Scientist: The target is the probable transcription termination protein NusA from Archaea, or possibly one domain of it: MSKVKLTSEGMRYIALLESLTGAVTRDCVIDEDNTRVIFVIKKGEMGIAIGKKGCNINRVKKAIGKHIEIVEYSEDADEFIRNSFLPATIQKMSIRNEDGKRLAYVEILPNDKGIVIGRNGRNIQKARILAERHHGIDDIVIQ

The starting design is a 73-residue minibinder: DEEIAFFIEVLLVFFQIFRYLEQYGDEEKVERFKKLKKKVIKLIKKKGKKKNKDFIKELKDLMDKFLEIVNSQ

In silico complex, binder last:
């Protein structure tokens, strides 16, 4: 179940990204704690969002003046969570119901833990925010 | 200039909400949007007859209603 709630600022950022890149955008999360804006791009349109040699996404970054990150949407929770961690690779994942909560248990290679968690936890925080908003996942647990 | 910048921002959000509803909205949301669109057009036609303060307030109220459509269950 989707918990996406868009603000006027989020919708304005979506308009800017779509105008500069042509990529259809499903969500915009303004993550003030990490000084970034996270976009969720329609499945199949990441290449358009990035553009040749990153030309499109660089225009968006310049226009917004903040760090931006993009994640490809998927209606499949497993695929979407994997997309949110790219370029890091998830070895295994299981989504379980525990005490009324939906938890995603992910297995990663030991050498990839730093990339998956990210500096100050910012990468796993991104994945958790998006998984909750789009798939009702209450937490992501790294095993 | 501040008033004009805000007006442009409202128009950008308005058009983006329509595009968003084309991709992800249902017929009910589209119909609610069309009714609100008529109110925006009427407000624009009244621009020269209203104080700037009242015009800005009505634009903010309309923007909130557009977002309610997008965010509605």
């Amino acid at each position: 179940m989707s918990k996406v709630k868009l603000t006027s600022e989020g919708m304005r950022y979506i308009a800017l990204l779509e105008s500069l890149t042509g990529a259809v955008t499903r969500d915009c999360v303004i993550d003030e704690d990490n000084t970034r804006v996270i976009f969720v791009i329609k499945k199949g349109e990441m290449g358009i969002a990035i553009g040749k040699k990153g030309c499109n996404i660089n225009r968006v970054k310049k226009a917004i003046g903040k760090h931006i990150e993009i994640v490809e949407y998927s209606e499949d929770a497993d695929e979407f969570i994997r997309n949110s961690f790219l370029p890091a690779t998830i070895q295994k994942m299981s989504i379980r119901n525990e005490d009324g909560k939906r938890l995603a248990y992910v297995e990663i290679l030991p050498n990839d833990k730093g990339i998956v968690i990210g500096r100050n936890g910012r990468n796993i925080q991104k994945a958790r925010i998006l998984a909750e908003r789009h798939h009702g996942i209450d937490d992501i647990v790294i095993q | 200039d501040e008033e004009i910048a805000f007006f442009i921002e409202v128009l950008l959000v308005f058009f983006q909400i329509f595009r968003y509803l084309e991709q992800y909205g249902d017929e009910e949301k589209v119909e609610r949007f069309k009714k609100l669109k008529k109110k925006v057009i009427k407000l624009i036609k009244k621009k020269g007859k209203k104080k700037n303060k009242d015009f800005i307030k009505e634009l903010k109220d309309l923007m909130d209603k557009f977002l309610e459509i997008v965010n509605s269950q």

How does it sit?

Colleague: Structures and effects on binding here are all computed, not measured. The binder uses its first and third helices. On the first, V13, Q16, I17 and Y20 surround target M11, while E9 and R19 form salt bridges with target R12 and E18. Binder Q23 and Y24 lie against target V24. On the third helix, M63, L67 and N71 follow the target from S8 back to K5.

Scientist: What does L12R+L67I+N71P do?

Colleague: Predicted affinity decreases sharply, and no reliable pose emerges. Binder L12 has no steady target contact, but L67 rests on target T7 and S8, and N71 hydrogen-bonds to the backbone of target L6. Proline cannot make that side-chain bond and disrupts helices, so it is a suspect, though the replacements are not separated.

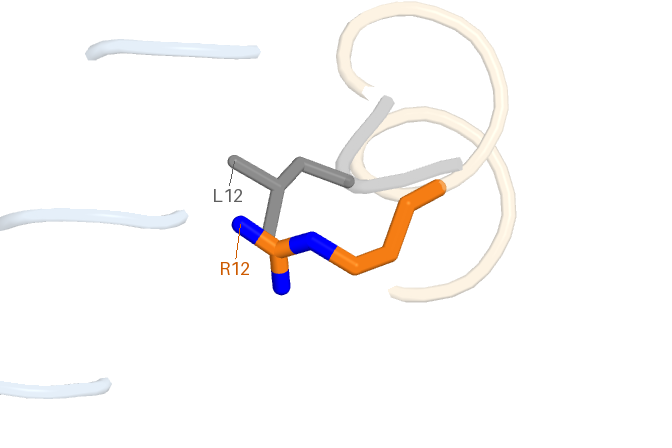
L12R on the earlier design's pose, with the old side chain gray, the new one orange and no target residue (otherwise blue) near enough to draw. These views use one predicted model apiece and draw its polar contacts as dashes; the text goes by what most predictions agree on, which may be fewer bonds.

Scientist: And Q16F+Y24E+N71Y?

Colleague: The predicted effect is strongly negative, with placement uncertain. This mutant removes the amides that hydrogen-bond to target E18 and L6, and swaps the ring against target V24 and R26 for a charge. Any of these could be responsible.

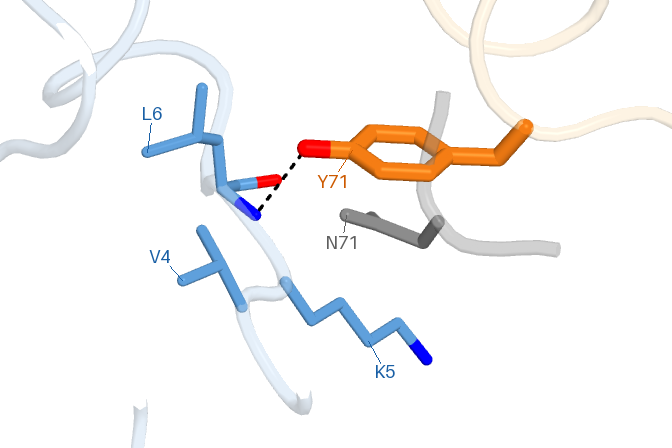
N71Y beside target V4, K5 and L6.

Scientist: How about E9D+Y20N+Y24F?

Colleague: By the model, it is far less likely to bind, and its pose is unresolved. Aspartate shortens the reach toward target R12. Asparagine lacks the ring that binder Y20 lays against target L6, M11 and R26, and Y24F drops a hydroxyl. Their shares of the loss are unknown.

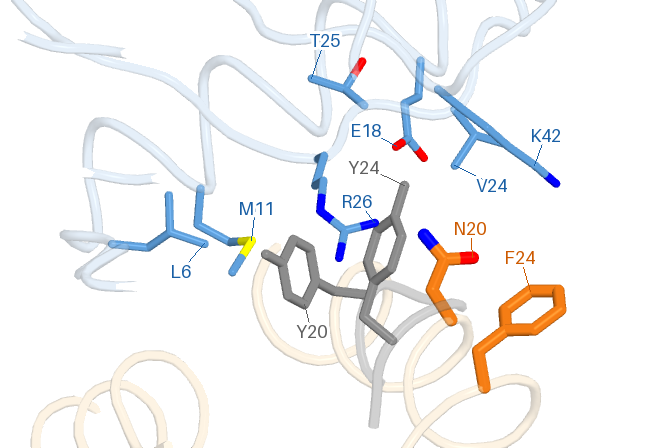
Y20N and Y24F on the earlier pose, among target L6, M11, E18, V24, T25, R26 and K42.

Scientist: What about I17Q?

Colleague: Predicted affinity falls steeply, leaving no dependable pose. Binder I17 presses against target M11, a nonpolar side chain. A polar amide there probably gives up water without finding a hydrogen-bond partner.

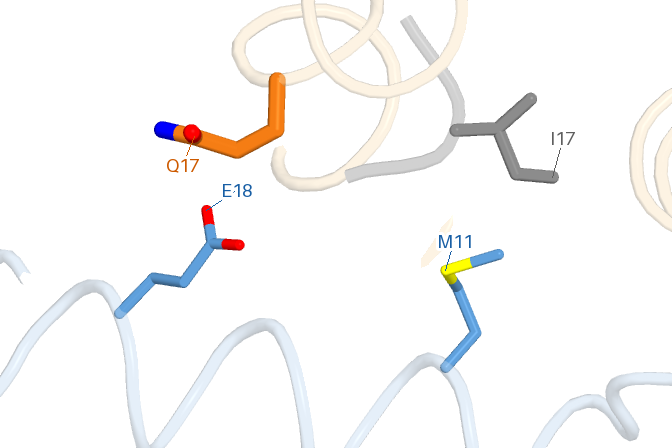
I17Q on the earlier pose, near target M11 and E18.

Scientist: What happens with N71Q?

Colleague: The predicted effect is heavily negative, and the binder cannot be placed with confidence. N71 touches target K5 and bonds to the L6 backbone. Glutamine keeps the amide but adds a carbon, which suggests that this bond depends on exact reach.

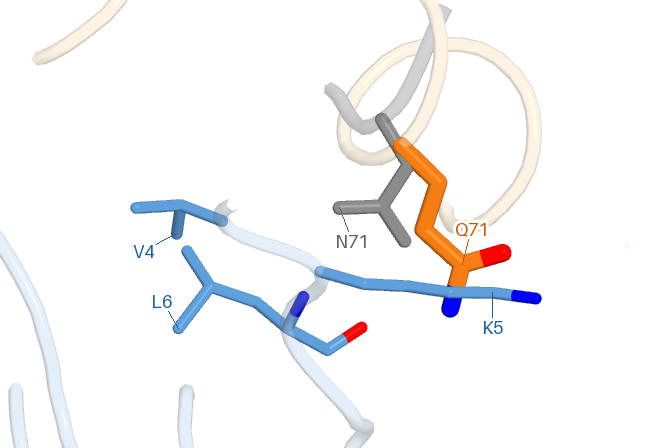
N71Q on the earlier pose, by target V4, K5 and L6.

Scientist: And Y20D?

Colleague: That mutant is much less likely to bind, by the model, and has no settled pose. Tyrosine covers target L6 and M11 while hydrogen-bonding to the R26 backbone. Aspartate is presumably too short and too polar for either job, even with an arginine nearby.

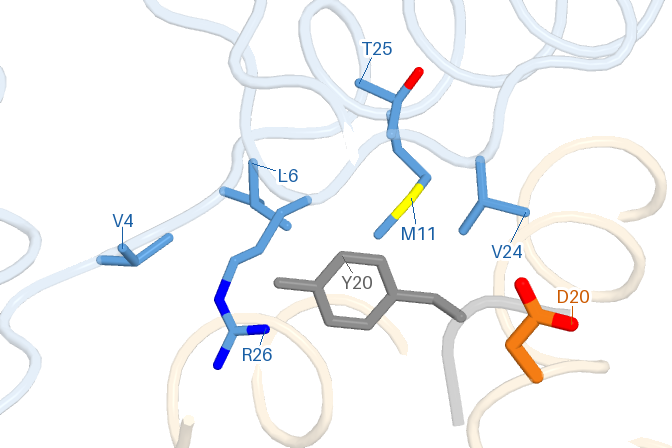
Y20D on the earlier pose, with target V4, L6, M11, V24, T25 and R26.

Scientist: How does E9T+Y20E+L67Y fare?

Colleague: Predicted affinity drops a long way, again without a trustworthy pose. Threonine cannot keep the salt bridge to target R12, and tyrosine adds bulk by target T7 and S8. Losing the binder's Y20 ring fits the Y20D result, but cannot be singled out. The starting design remains the working design.

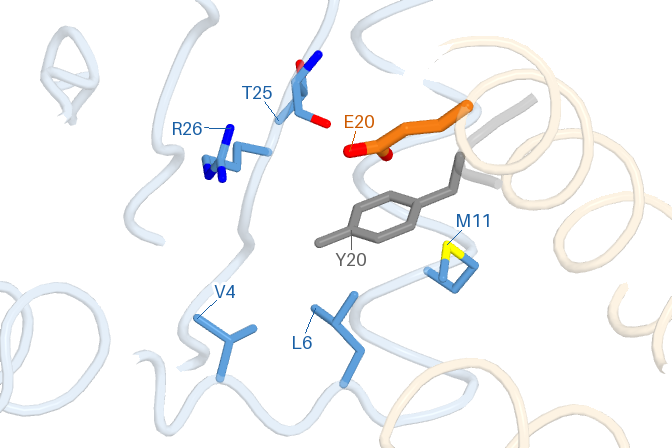
Y20E on the earlier pose, near target V4, L6, M11, T25 and R26.

Scientist: What does I17M give?

Colleague: The predicted effect is neutral, so it is not kept. Methionine meets target M11 as isoleucine does, and binder V13 gains contact with target R12. Taken with I17Q, this suggests that nonpolar character matters more here than precise shape.

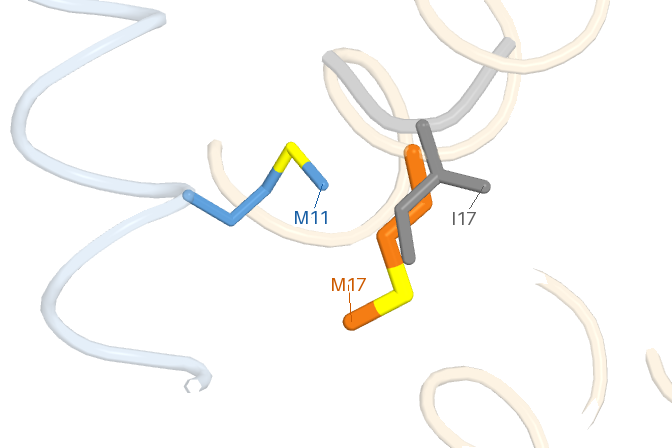
I17M against target M11.

Scientist: And Y24W?

Colleague: Predicted affinity increases greatly, and this mutant becomes the working design. Tyrosine touches target V24 and R26. Tryptophan keeps those, reaches target T25, K42 and Y73, and hydrogen-bonds to the T25 backbone. Binder Y20 also picks up target I14. The patch may prefer a more hydrophobic ring than tyrosine, although the contacts cannot say which feature matters.

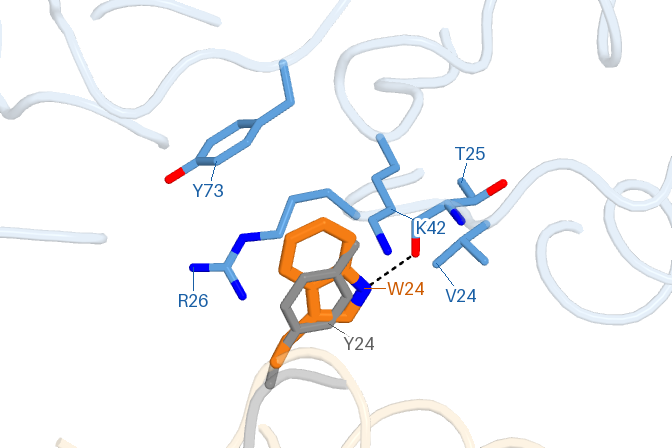
Y24W among target V24, T25, R26, K42 and Y73.

Scientist: What about Q73N?

Colleague: Predicted affinity is about unchanged, and Q73 stays. Either amide, at the binder's tip, only grazes target S2. Binder Y20 loses its contact with target I14, apparently at little cost.

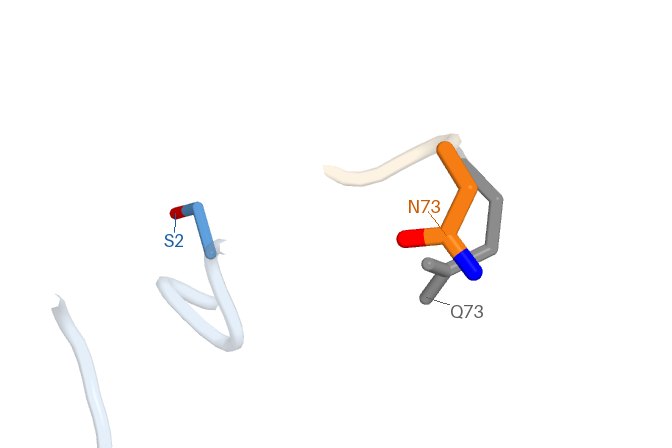
Q73N near target S2.

Scientist: And L43A?

Colleague: By the model, it is about as likely to bind as the working design, which keeps L43. This position on the binder's second helix has no steady target contact with either side chain.

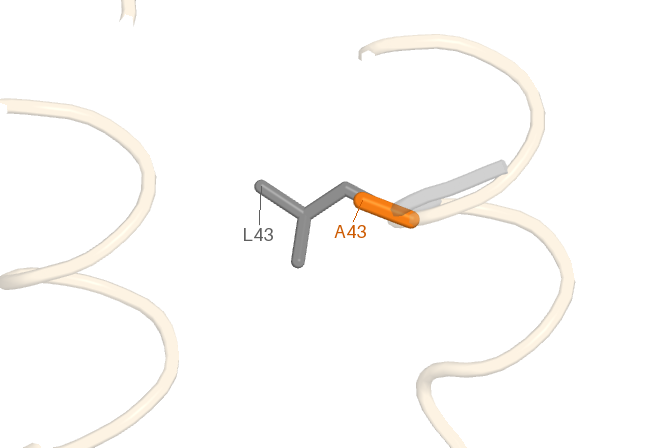
L43A, with no target residue close enough to draw.

Scientist: What does F18G do?

Colleague: The predicted effect is positive, and it joins Y24W in the working design. Neither residue at binder position 18 makes steady contact with the target, so contacts do not explain the gain. Glycine usually destabilizes helices, making this a poor basis for a general rule.

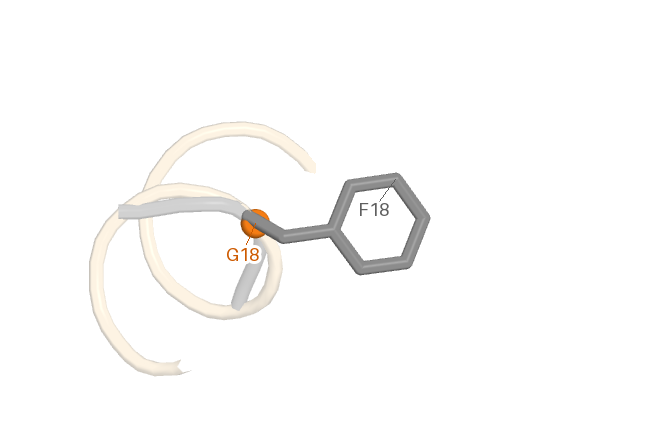
F18G, with no target residue within drawing range.

Scientist: How about R19S+Q23F+L67D?

Colleague: Predicted affinity decreases drastically, the pose becomes uncertain, and the mutant is dropped. Serine forfeits the salt bridge to target E18. Phenylalanine cannot make the hydrogen bond that binder Q23 now has with target K42, and aspartate puts a charge where leucine meets target T7 and S8. Each is a plausible cost.

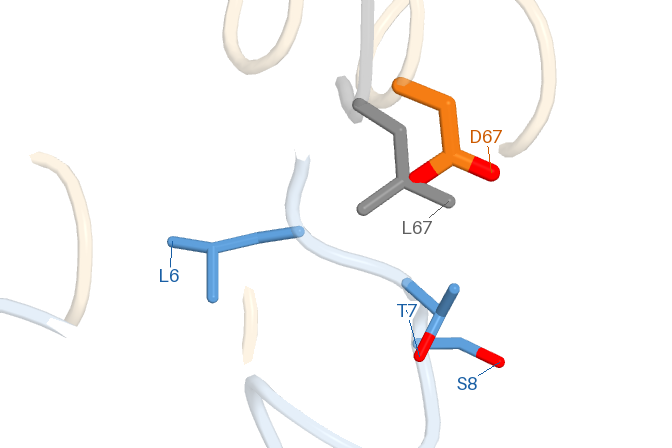
L67D on the earlier pose, beside target L6, T7 and S8.

Scientist: And L67M?

Colleague: The predicted effect is negligible, so it is not adopted here. The flexible methionine keeps target T7 and S8 and extends to L6. An added contact need not improve the prediction.

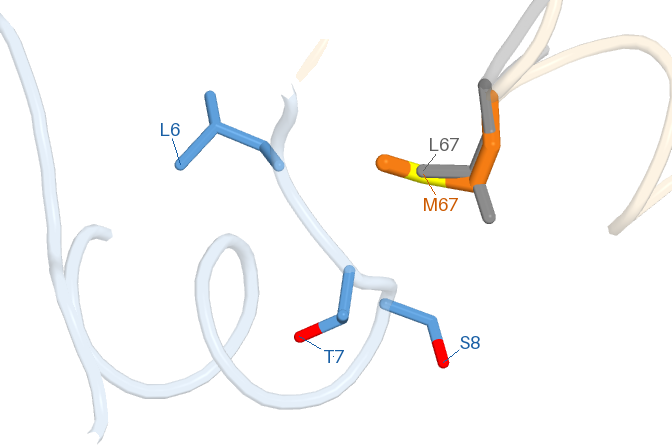
L67M along target L6, T7 and S8.

Scientist: What about I4L+L67M+I69V?

Colleague: It is more likely to bind, by the model, and all three replacements enter the working design. Binder M67 again reaches target L6, while binder positions 4 and 69 have no steady target contact before or after. Since L67M alone is neutral, the others seem to contribute, perhaps through the binder's own packing, but the contacts do not show how.

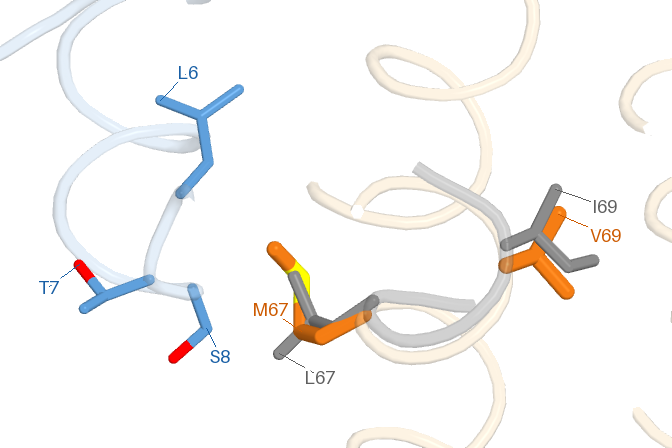
L67M and I69V, with target L6, T7 and S8.

Scientist: What does W24F do?

Colleague: Predicted affinity holds roughly steady, and tryptophan stays. Phenylalanine retains contact with target V24, T25 and R26, but loses K42, Y73 and the T25 hydrogen bond. Binder Y20 also loses a hydrogen bond to target R26. Tryptophan's extra interactions therefore look dispensable in this design, and a hydrophobic ring may be enough.

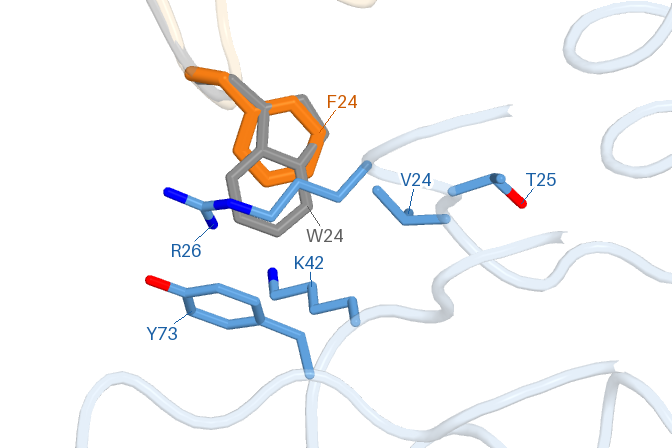
W24F with target V24, T25, R26, K42 and Y73.

Scientist: And N52G?

Colleague: The predicted effect is essentially nil, and N52 stays. It lies in a binder loop, where neither residue steadily touches the target.

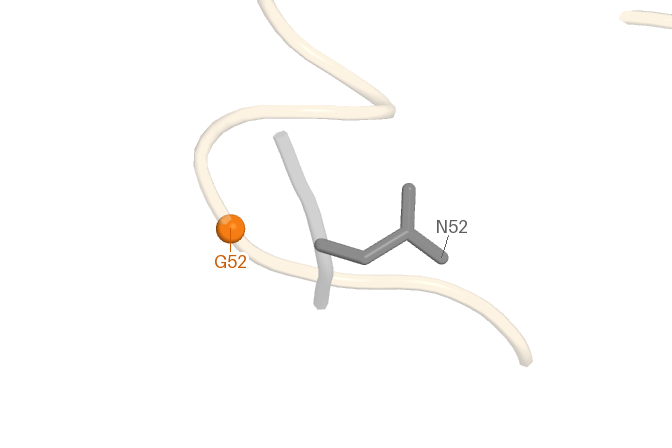
N52G, with no target residue near enough to show.

Scientist: Which design comes out best?

Colleague: The one carrying I4L+F18G+Y24W+L67M+I69V: DEELAFFIEVLLVFFQIGRYLEQWGDEEKVERFKKLKKKVIKLIKKKGKKKNKDFIKELKDLMDKFMEVVNSQ

Its predicted affinity is far above the start's, and its interface is confidently modelled. The largest step comes from Y24W.

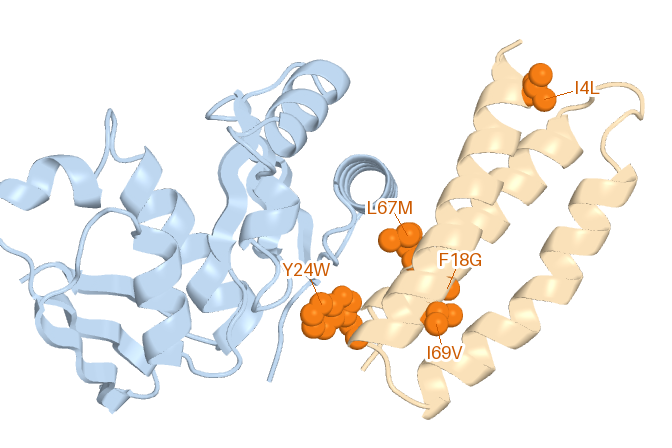
The final complex, target pale blue and binder pale orange, with side chains that differ from the start as orange spheres.

Scientist: So what does this target want from a binder?

Colleague: The predictions favor a nonpolar surface around target M11, supplied by binder V13, V70 and isoleucine or methionine at 17. They favor tyrosine at binder 20, covering target L6 and M11 and bonding to R26. Binder 24 does best with tryptophan, or comparably phenylalanine, over target V24, T25 and R26. Along target L6 to S8, leucine or methionine suits binder 67, and asparagine at 71 reaches the L6 backbone.

The best design also keeps polar pairings: binder E9 with target R12, binder Q16 and R19 with target E18, and binder Q23 with target K42. These change only in combined mutants, so their individual worth is uncertain. The clearest things to avoid, by the model, are a polar side chain like glutamine at binder 17, a short charged one in place of the ring at 20, and a longer amide at 71.